The target is a bacterial type II toxin-antitoxin system MqsA family antitoxin.

Target sequence: MSDTSQICPICGGKKTKGKTTLSADLGSGVVVVREVEATICSQCGEEWIDDATARKLEDIVNDARVRQLQVEVAAMK

Starting antibody Fv, numbered sequentially along each chain: VH: EVQLVESGGGLVQPGGSLRLSCATSGFTFEDYIMSWVRQPPGKALEWLGFIASKANGGTTEYSASVKGRFSISRDNSQSILYLQMNTLRAEDSATYYCARIDSELGALDYWGQGTSVTVSS VL: DIVMTQSPSSLAVSAGEKVTMSCKSSQSLYLSSYKQNALAWYQQKPGQSPKLLIYWASNRYSGVPDRFTGSGSGTDFTLTINGVQAEDLAVYYCKQSSDGYTFGGGTKLELK

Backbone model:
Amino acid sequence: MSDTSQICPICGGKKTKGKTTLSADLGSGVVVVREVEATICSQCGEEWIDDATARKLEDIVNDARVRQLQVEVAAMK
Amino acid sequence: EVQLVESGGGLVQPGGSLRLSCATSGFTFEDYIMSWVRQPPGKALEWLGFIASKANGGTTEYSASVKGRFSISRDNSQSILYLQMNTLRAEDSATYYCARIDSELGALDYWGQGTSVTVSS
Amino acid sequence: DIVMTQSPSSLAVSAGEKVTMSCKSSQSLYLSSYKQNALAWYQQKPGQSPKLLIYWASNRYSGVPDRFTGSGSGTDFTLTINGVQAEDLAVYYCKQSSDGYTFGGGTKLELK
Repeated sequence: MSDTSQICPICGGKKTKGKTTLSADLGSGVVVVREVEATICSQCGEEWIDDATARKLEDIVNDARVRQLQVEVAAMK
Repeated sequence: EVQLVESGGGLVQPGGSLRLSCATSGFTFEDYIMSWVRQPPGKALEWLGFIASKANGGTTEYSASVKGRFSISRDNSQSILYLQMNTLRAEDSATYYCARIDSELGALDYWGQGTSVTVSS
Repeated sequence: DIVMTQSPSSLAVSAGEKVTMSCKSSQSLYLSSYKQNALAWYQQKPGQSPKLLIYWASNRYSGVPDRFTGSGSGTDFTLTINGVQAEDLAVYYCKQSSDGYTFGGGTKLELK
């Protein structure tokens, strides 16, 4: 199937599926999560992450916080 | 001054088709994202879709309620926005507005006066 | 899809009073690249087209009186009219622009 794009409702640019790297500050440390699935506007750069992906991110961040990690680099699975 | 004027509304039977026009003036039409919004009598506003600027390829996006039945197009040389409505149903009866999206505001900054569509068997 | 819920559906106040109405979204409307919430308010007077009132949750559109104040963030937004006037009789709609557009159901303002 060819690319299916949506229009960014703010700038009118093309929205495409991609992956991004996100970080969260734990206070005592930081967690960096790579390969997060997102929809990204090629023009303004805004990123949209669906609810299922956001929940997985919360789990990763919460696990790092409970373990009191100073630095953690994880990959989204 | 920015002006948006809808036309082409009227009475149509279920299953029929109708094309609405929105004549625009007072701005560089091809540079703007344009949108159609409808309002059934006594009910809330409902977004129908939008069409990107010429620079962004004039691509379209539709609400689920009309996708597959309605088509938005634009004539940048005449500064006219169109809504083609096919397979019309009674629930499509509404006042139809065209509106301009201002990217810096993230909002619909100018609206037309609307044109009435009644789908009646 | 993002669901927009407005409350109350209608209200009546006396001229000069303060009015507050609520708009809630099913998902956060915050856009990190813009550092803004993708929420607008529209006013529709009887027999007229809607007019833009507030954009980016709290910014007044050109010509909008300062008695209109938008506030809130994330999922909870408020429109306040401080000192309601007769010309404010209208239905007020919120609209999200984060994922397509969705209008709320509207709040009808009546004057006693």

Every structure and outcome here reflects a computed view of the interface, not a lab measurement.

What does heavy-chain S103K do alongside light-chain Y34K/S98A? S103 grazes target I10 and C11, Y34 rests on I10 and C44, and S98 hydrogen-bonds to W48 through both backbone and side chain. Predicted binding is greatly reduced, so the start remains the running best. The mutant cannot be placed reliably, leaving no contacts to explain why.

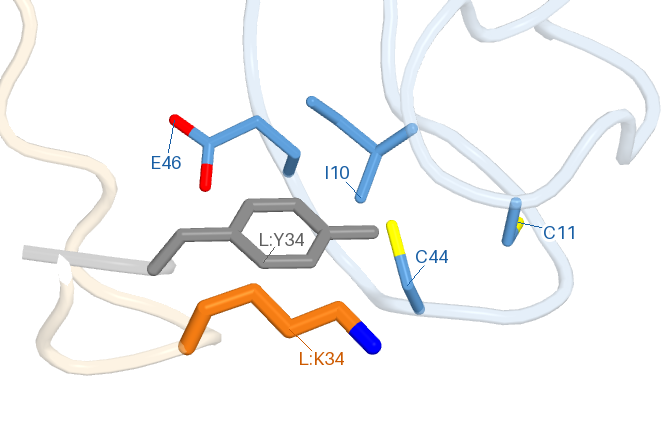
Light-chain Y34K near target I10, C11, C44 and E46, with the old side chain gray, the new one orange and the target's residues blue. The close-ups each come from a single predicted structure, whose polar contacts are dashed; the description keeps to bonds found in a majority of the models.

How does light-chain D99Y fare on its own? The aspartate only brushes target P9 and K15. Predicted binding is improved, and this mutant becomes the running best. The tyrosine lies against target D3 and W48, suggesting that a broad ring finds surface that the short, charged aspartate leaves unused.

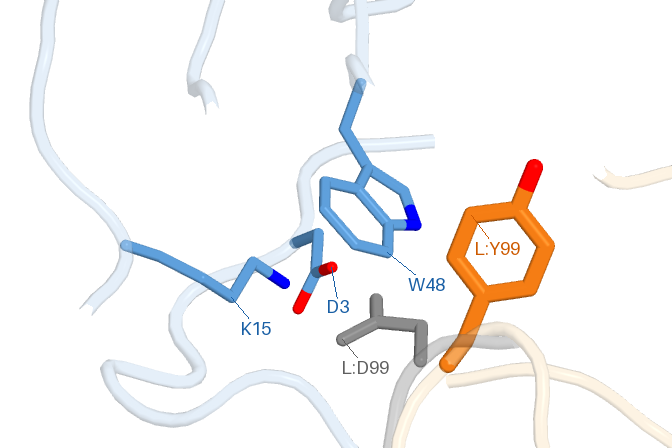
Light-chain D99Y with target D3, K15 and W48.

What about heavy-chain G106T with light-chain Y34R/S98Y? G106 sits at the edge of target I10, Y34 covers I10 and C44, and the S98 backbone bonds to W48. Predicted binding is sharply reduced, and the swaps are dropped. No dependable pose emerges. A long, positive side chain at position 34 may suit its nonpolar neighbours poorly, but neither lysine nor arginine has been tested alone.

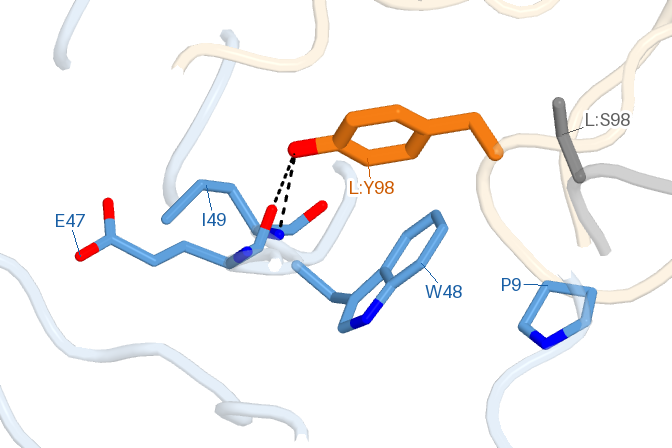
Light-chain S98Y with target P9, E47, W48 and I49.

What happens with heavy-chain S103F and light-chain Q27W/L31R? S103 lightly touches target I10 and C11, Q27 just reaches M1, and L31 sits against I10 and E46. The running best stays, because predicted binding is greatly reduced.

F103 now meets target C11, and W27 meets M1 and D51. R31 contacts I10 and W48, forms a salt bridge with E46 and bonds to the E47 backbone. However, heavy-chain E61 and light-chain S33 lose hydrogen bonds to the backbones of target Q6 and E46, respectively. The added bulk may unsettle the existing fit.

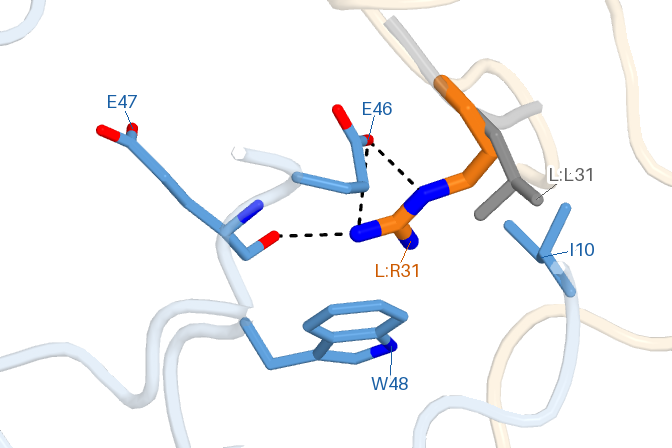
Light-chain L31R with target I10, E46, E47 and W48.

Does the single swap light-chain A38I matter? The alanine makes only glancing contact with target I10. Predicted binding is severely reduced, so alanine stays. There is no trustworthy pose to inspect, but a branched side chain plausibly crowds either target I10 or the antibody loops around it.

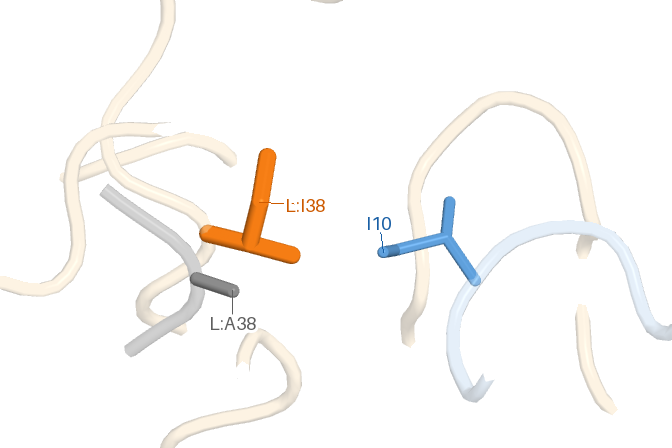
Light-chain A38I beside target I10.

What comes of pairing heavy-chain I101F with light-chain S32I/S33R? I101 has no consistent target contact. Both serines bond to target E46 through their backbones, and S33 also lies against it and adds side-chain hydrogen bonds. Predicted binding is improved, and all three swaps join the running best.

F101 settles onto target P9 and I10. R33 lies along G45 and E46, bonds to the G45 backbone and forms a salt bridge with E47. The backbone bonds to E46 survive, light-chain Y34 adds its own, and heavy-chain N56 gains a bond to the target C11 backbone. Both nonpolar coverage and charge pairing probably help, though their shares cannot be separated.

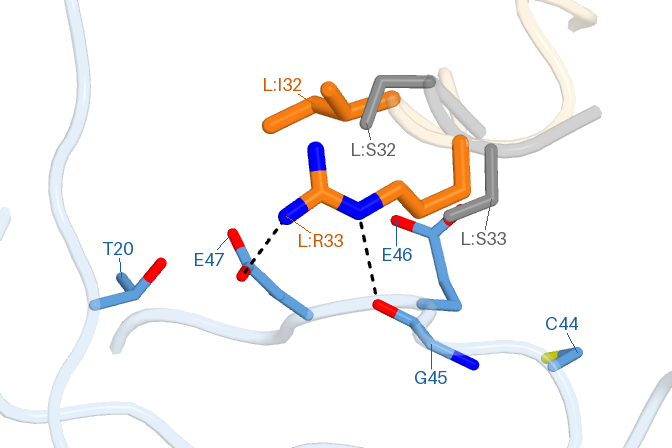
Light-chain S32I/S33R with target T20, C44, G45, E46 and E47.

Where does light-chain Y34H/S98A/G100T lead? Y34 contacts target I10, C44 and E46, the S98 backbone bonds to W48, and G100 skims P9. With predicted binding improved, this mutant takes over as the running best.

H34 keeps the tyrosine's contacts and adds a side-chain hydrogen bond to target E46, which may explain the gain, although no swap is isolated. A98 retains the W48 bond, which needs no hydroxyl. T100 still only skims P9, and heavy-chain F101 slips off that proline.

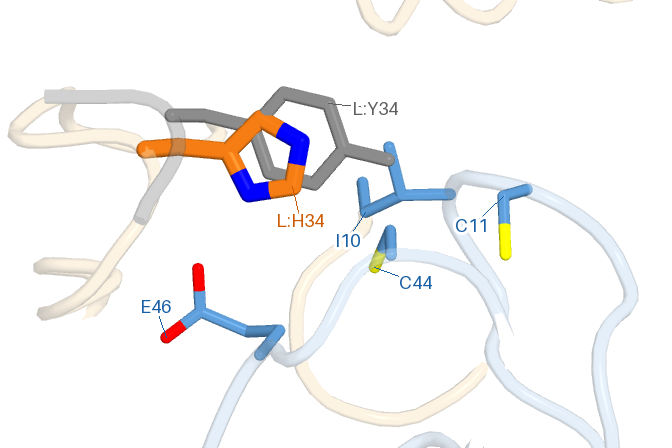
Light-chain Y34H with target I10, C11, C44 and E46.

What does light-chain L31Y change by itself? The leucine nestles against target I10 and E46. Predicted binding is reduced, and leucine is kept. The tyrosine holds those contacts and reaches W48, while heavy-chain F101 regains target P9. But light-chain H34 loses target I10, so the larger ring may gain its reach by displacing a neighbour.

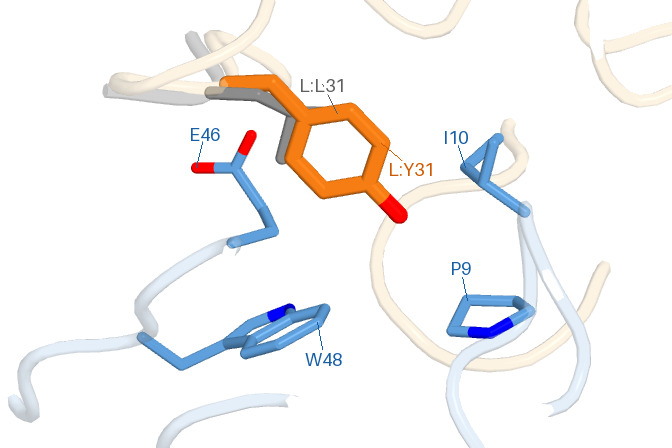
Light-chain L31Y with target P9, I10, E46 and W48.

How about light-chain I32Y/R33H/A98L? The I32 and R33 backbones bond to target E46, R33 spans G45 to E47 and pairs with the E47 charge, and the A98 backbone bonds to W48. The mutant is set aside with reduced predicted binding.

Y32 reaches target L22 and I49, L98 leans on W48, and H33 bonds to the C44 backbone. The E47 salt bridge is gone, however, and its loss may outweigh these additions, since histidine is shorter than arginine and usually neutral.

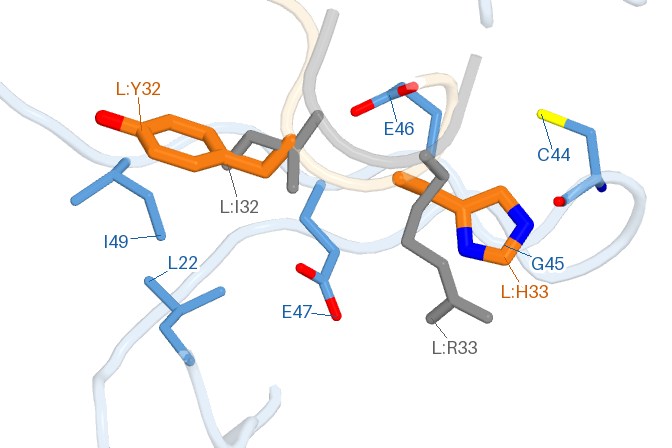
Light-chain I32Y/R33H with target L22, C44, G45, E46, E47 and I49.

And light-chain I32T/R33G/H34Y? All three current residues bond to target E46 through their backbones. R33 also pairs with E47, while the H34 ring touches I10 and C44 and bonds to E46. Predicted binding is reduced, leaving the running best in place. The backbone bonds persist, but glycine gives up the packing and salt bridge, and tyrosine lacks histidine's side-chain bond. Those side chains therefore seem to add something beyond the backbone's grip.

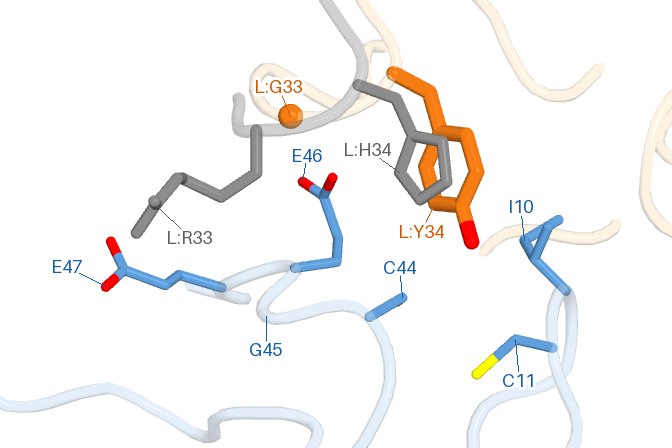
Light-chain R33G/H34Y with target I10, C11, C44, G45, E46 and E47.

What follows from heavy-chain N56K plus light-chain L31F/A38D? N56 touches target G12 and bonds to Q43 and the C11 backbone, L31 contacts I10 and E46, and A38 grazes I10. Predicted binding is reduced, and none of the swaps is kept.

K56 touches target Q43 without bonding to it, F31 reaches W48, and D38 stays marginal. Light-chain H34 and W56 both lose target I10, and heavy-chain I33 loses G12. The H34 loss echoes the tyrosine at position 31, hinting again that a ring there disturbs the packing.

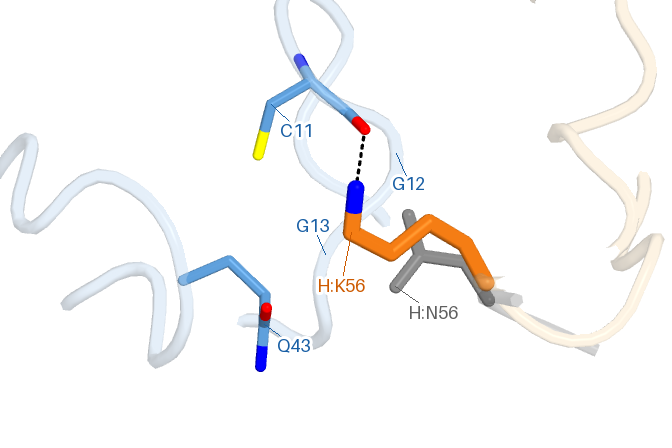
Heavy-chain N56K with target C11, G12, G13 and Q43.

How does the interface respond to heavy-chain I33S with light-chain S97L/T100I? I33 covers target C11 and G12, S97 brushes P9 and I10, and T100 brushes P9. Predicted binding is strongly reduced, so the running best stands.

L97 gains target I10 and I100 gains S5, but the new serine scarcely reaches G12. Target I10 also loses its contact with light-chain W56 and its backbone bond with heavy-chain S103. A looser hold on this target loop is a likely cause.

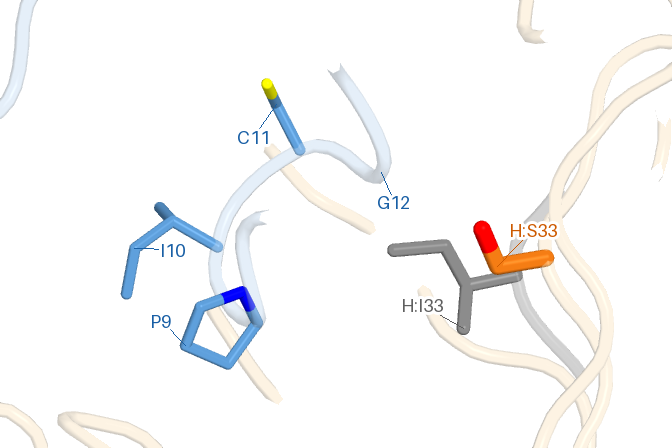
Heavy-chain I33S with target P9, I10, C11 and G12.

What is the effect of heavy-chain F50L alone? The phenylalanine lies across target I7 and P9. Predicted binding is essentially unchanged, and the running best keeps F50. Leucine holds I7 but lets go of P9, suggesting that this position's contact with the proline is dispensable.

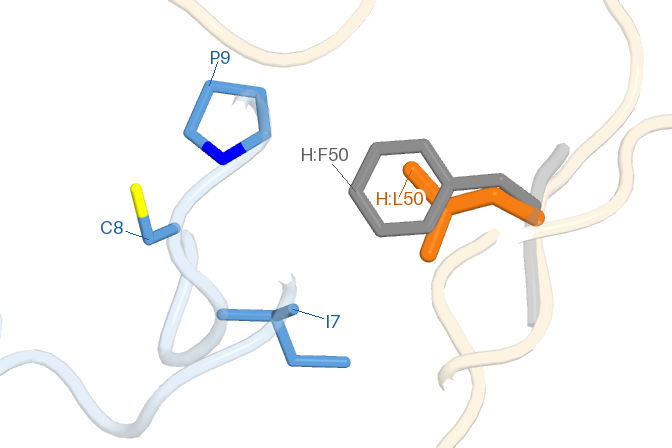
Heavy-chain F50L with target I7, C8 and P9.

What if heavy-chain I33V/F101N accompanies light-chain Y99P? I33 rests on target C11 and G12, F101 on I10, and Y99 on W48. Predicted binding is reduced by a wide margin, and the mutant is discarded.

V33 and P99 make only faint contact, and N101 makes none that lasts. Hydrogen bonds also vanish between light-chain A98 and target W48, and from heavy-chain N56 and S103 to the target backbone. Shrinking several packing side chains at once probably leaves these bonds unsupported.

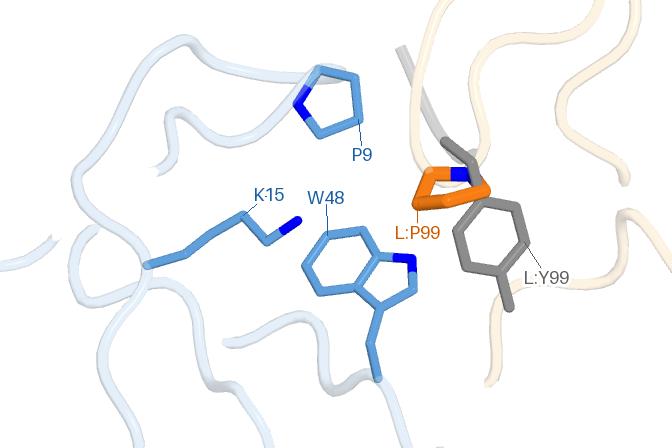
Light-chain Y99P with target P9, K15 and W48.

How does heavy-chain F50Y do with light-chain L31D/T100I? F50 contacts target I7 and P9, L31 contacts I10 and E46, and T100 skims P9. Predicted binding is heavily reduced, and nothing carries forward. Without a reliable pose the cause is uncertain, though an aspartate would be poorly matched to both greasy I10 and negative E46.

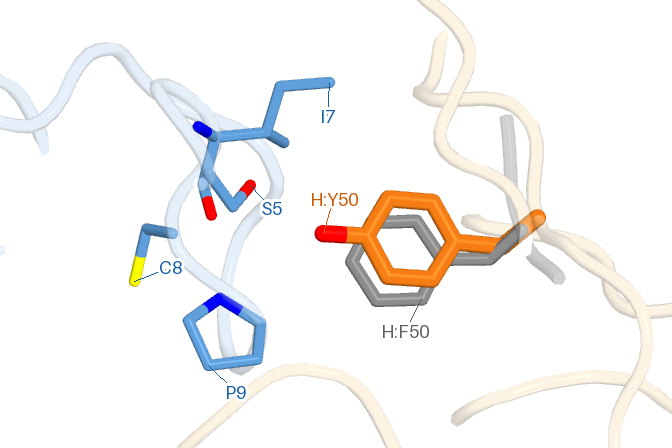
Heavy-chain F50Y with target S5, I7, C8 and P9.

What does heavy-chain F101Q bring with light-chain R33K/Y99W? F101 touches target I10, R33 runs along G45 to E47 with its salt bridge, and Y99 touches W48. Predicted binding is reduced, and the running best holds.

K33 and W99 reproduce the old contacts. Q101 trades packing for bonds to the target P9 and I10 backbones, while heavy-chain N56 and S103 lose theirs to C11 and I10. That makes the glutamine the likeliest cause, though it is not tested alone.

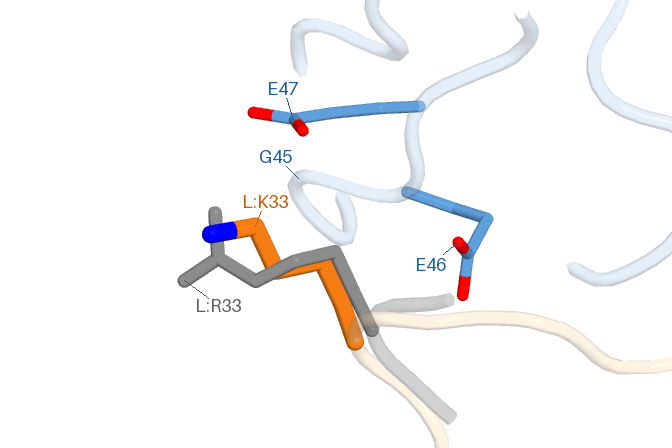
Light-chain R33K with target G45, E46 and E47.

The best design overall carries heavy-chain I101F and light-chain S32I/S33R/Y34H/S98A/D99Y/G100T. Its predicted binding is greatly improved over the start, and its interface is modelled with moderate confidence.

Final sequence: VH: EVQLVESGGGLVQPGGSLRLSCATSGFTFEDYIMSWVRQPPGKALEWLGFIASKANGGTTEYSASVKGRFSISRDNSQSILYLQMNTLRAEDSATYYCARFDSELGALDYWGQGTSVTVSS VL: DIVMTQSPSSLAVSAGEKVTMSCKSSQSLYLIRHKQNALAWYQQKPGQSPKLLIYWASNRYSGVPDRFTGSGSGTDFTLTINGVQAEDLAVYYCKQSAYTYTFGGGTKLELK

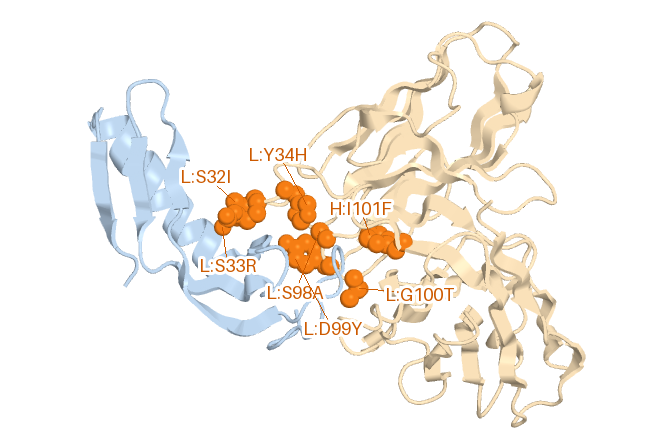
The whole final complex, with the target pale blue, the binder pale orange and side chains that differ from the start as orange spheres.

The predictions favor a binder that grips two neighbouring surfaces. The target loop from I7 to G12 suits nonpolar side chains: heavy-chain I33, F101 and either phenylalanine or leucine at 50, together with light-chain L31, W56 and Y101. Small polar residues at heavy-chain 56 and 103 bond to its backbone.

Along the target strand from G45 to W48, the predictions favor backbone bonds from light-chain 32 to 34 onto E46, and from light-chain 98 onto W48. The preferred light-chain side chains are a long, positive one at 33 for target E47, histidine at 34 for E46, and an aromatic ring at 99 for W48. Only the tyrosine at 99 shows its benefit as a single swap.

The clearest things to avoid are a bulky residue at light-chain 38 and a ring in place of light-chain L31. Combined mutants also argue against charge at light-chain 31 or 34, and against smaller or polar residues at heavy-chain 33 and 101. Extra contacts tend not to help predicted binding when they cost the packing around target I10 or the polar links to E46 and E47.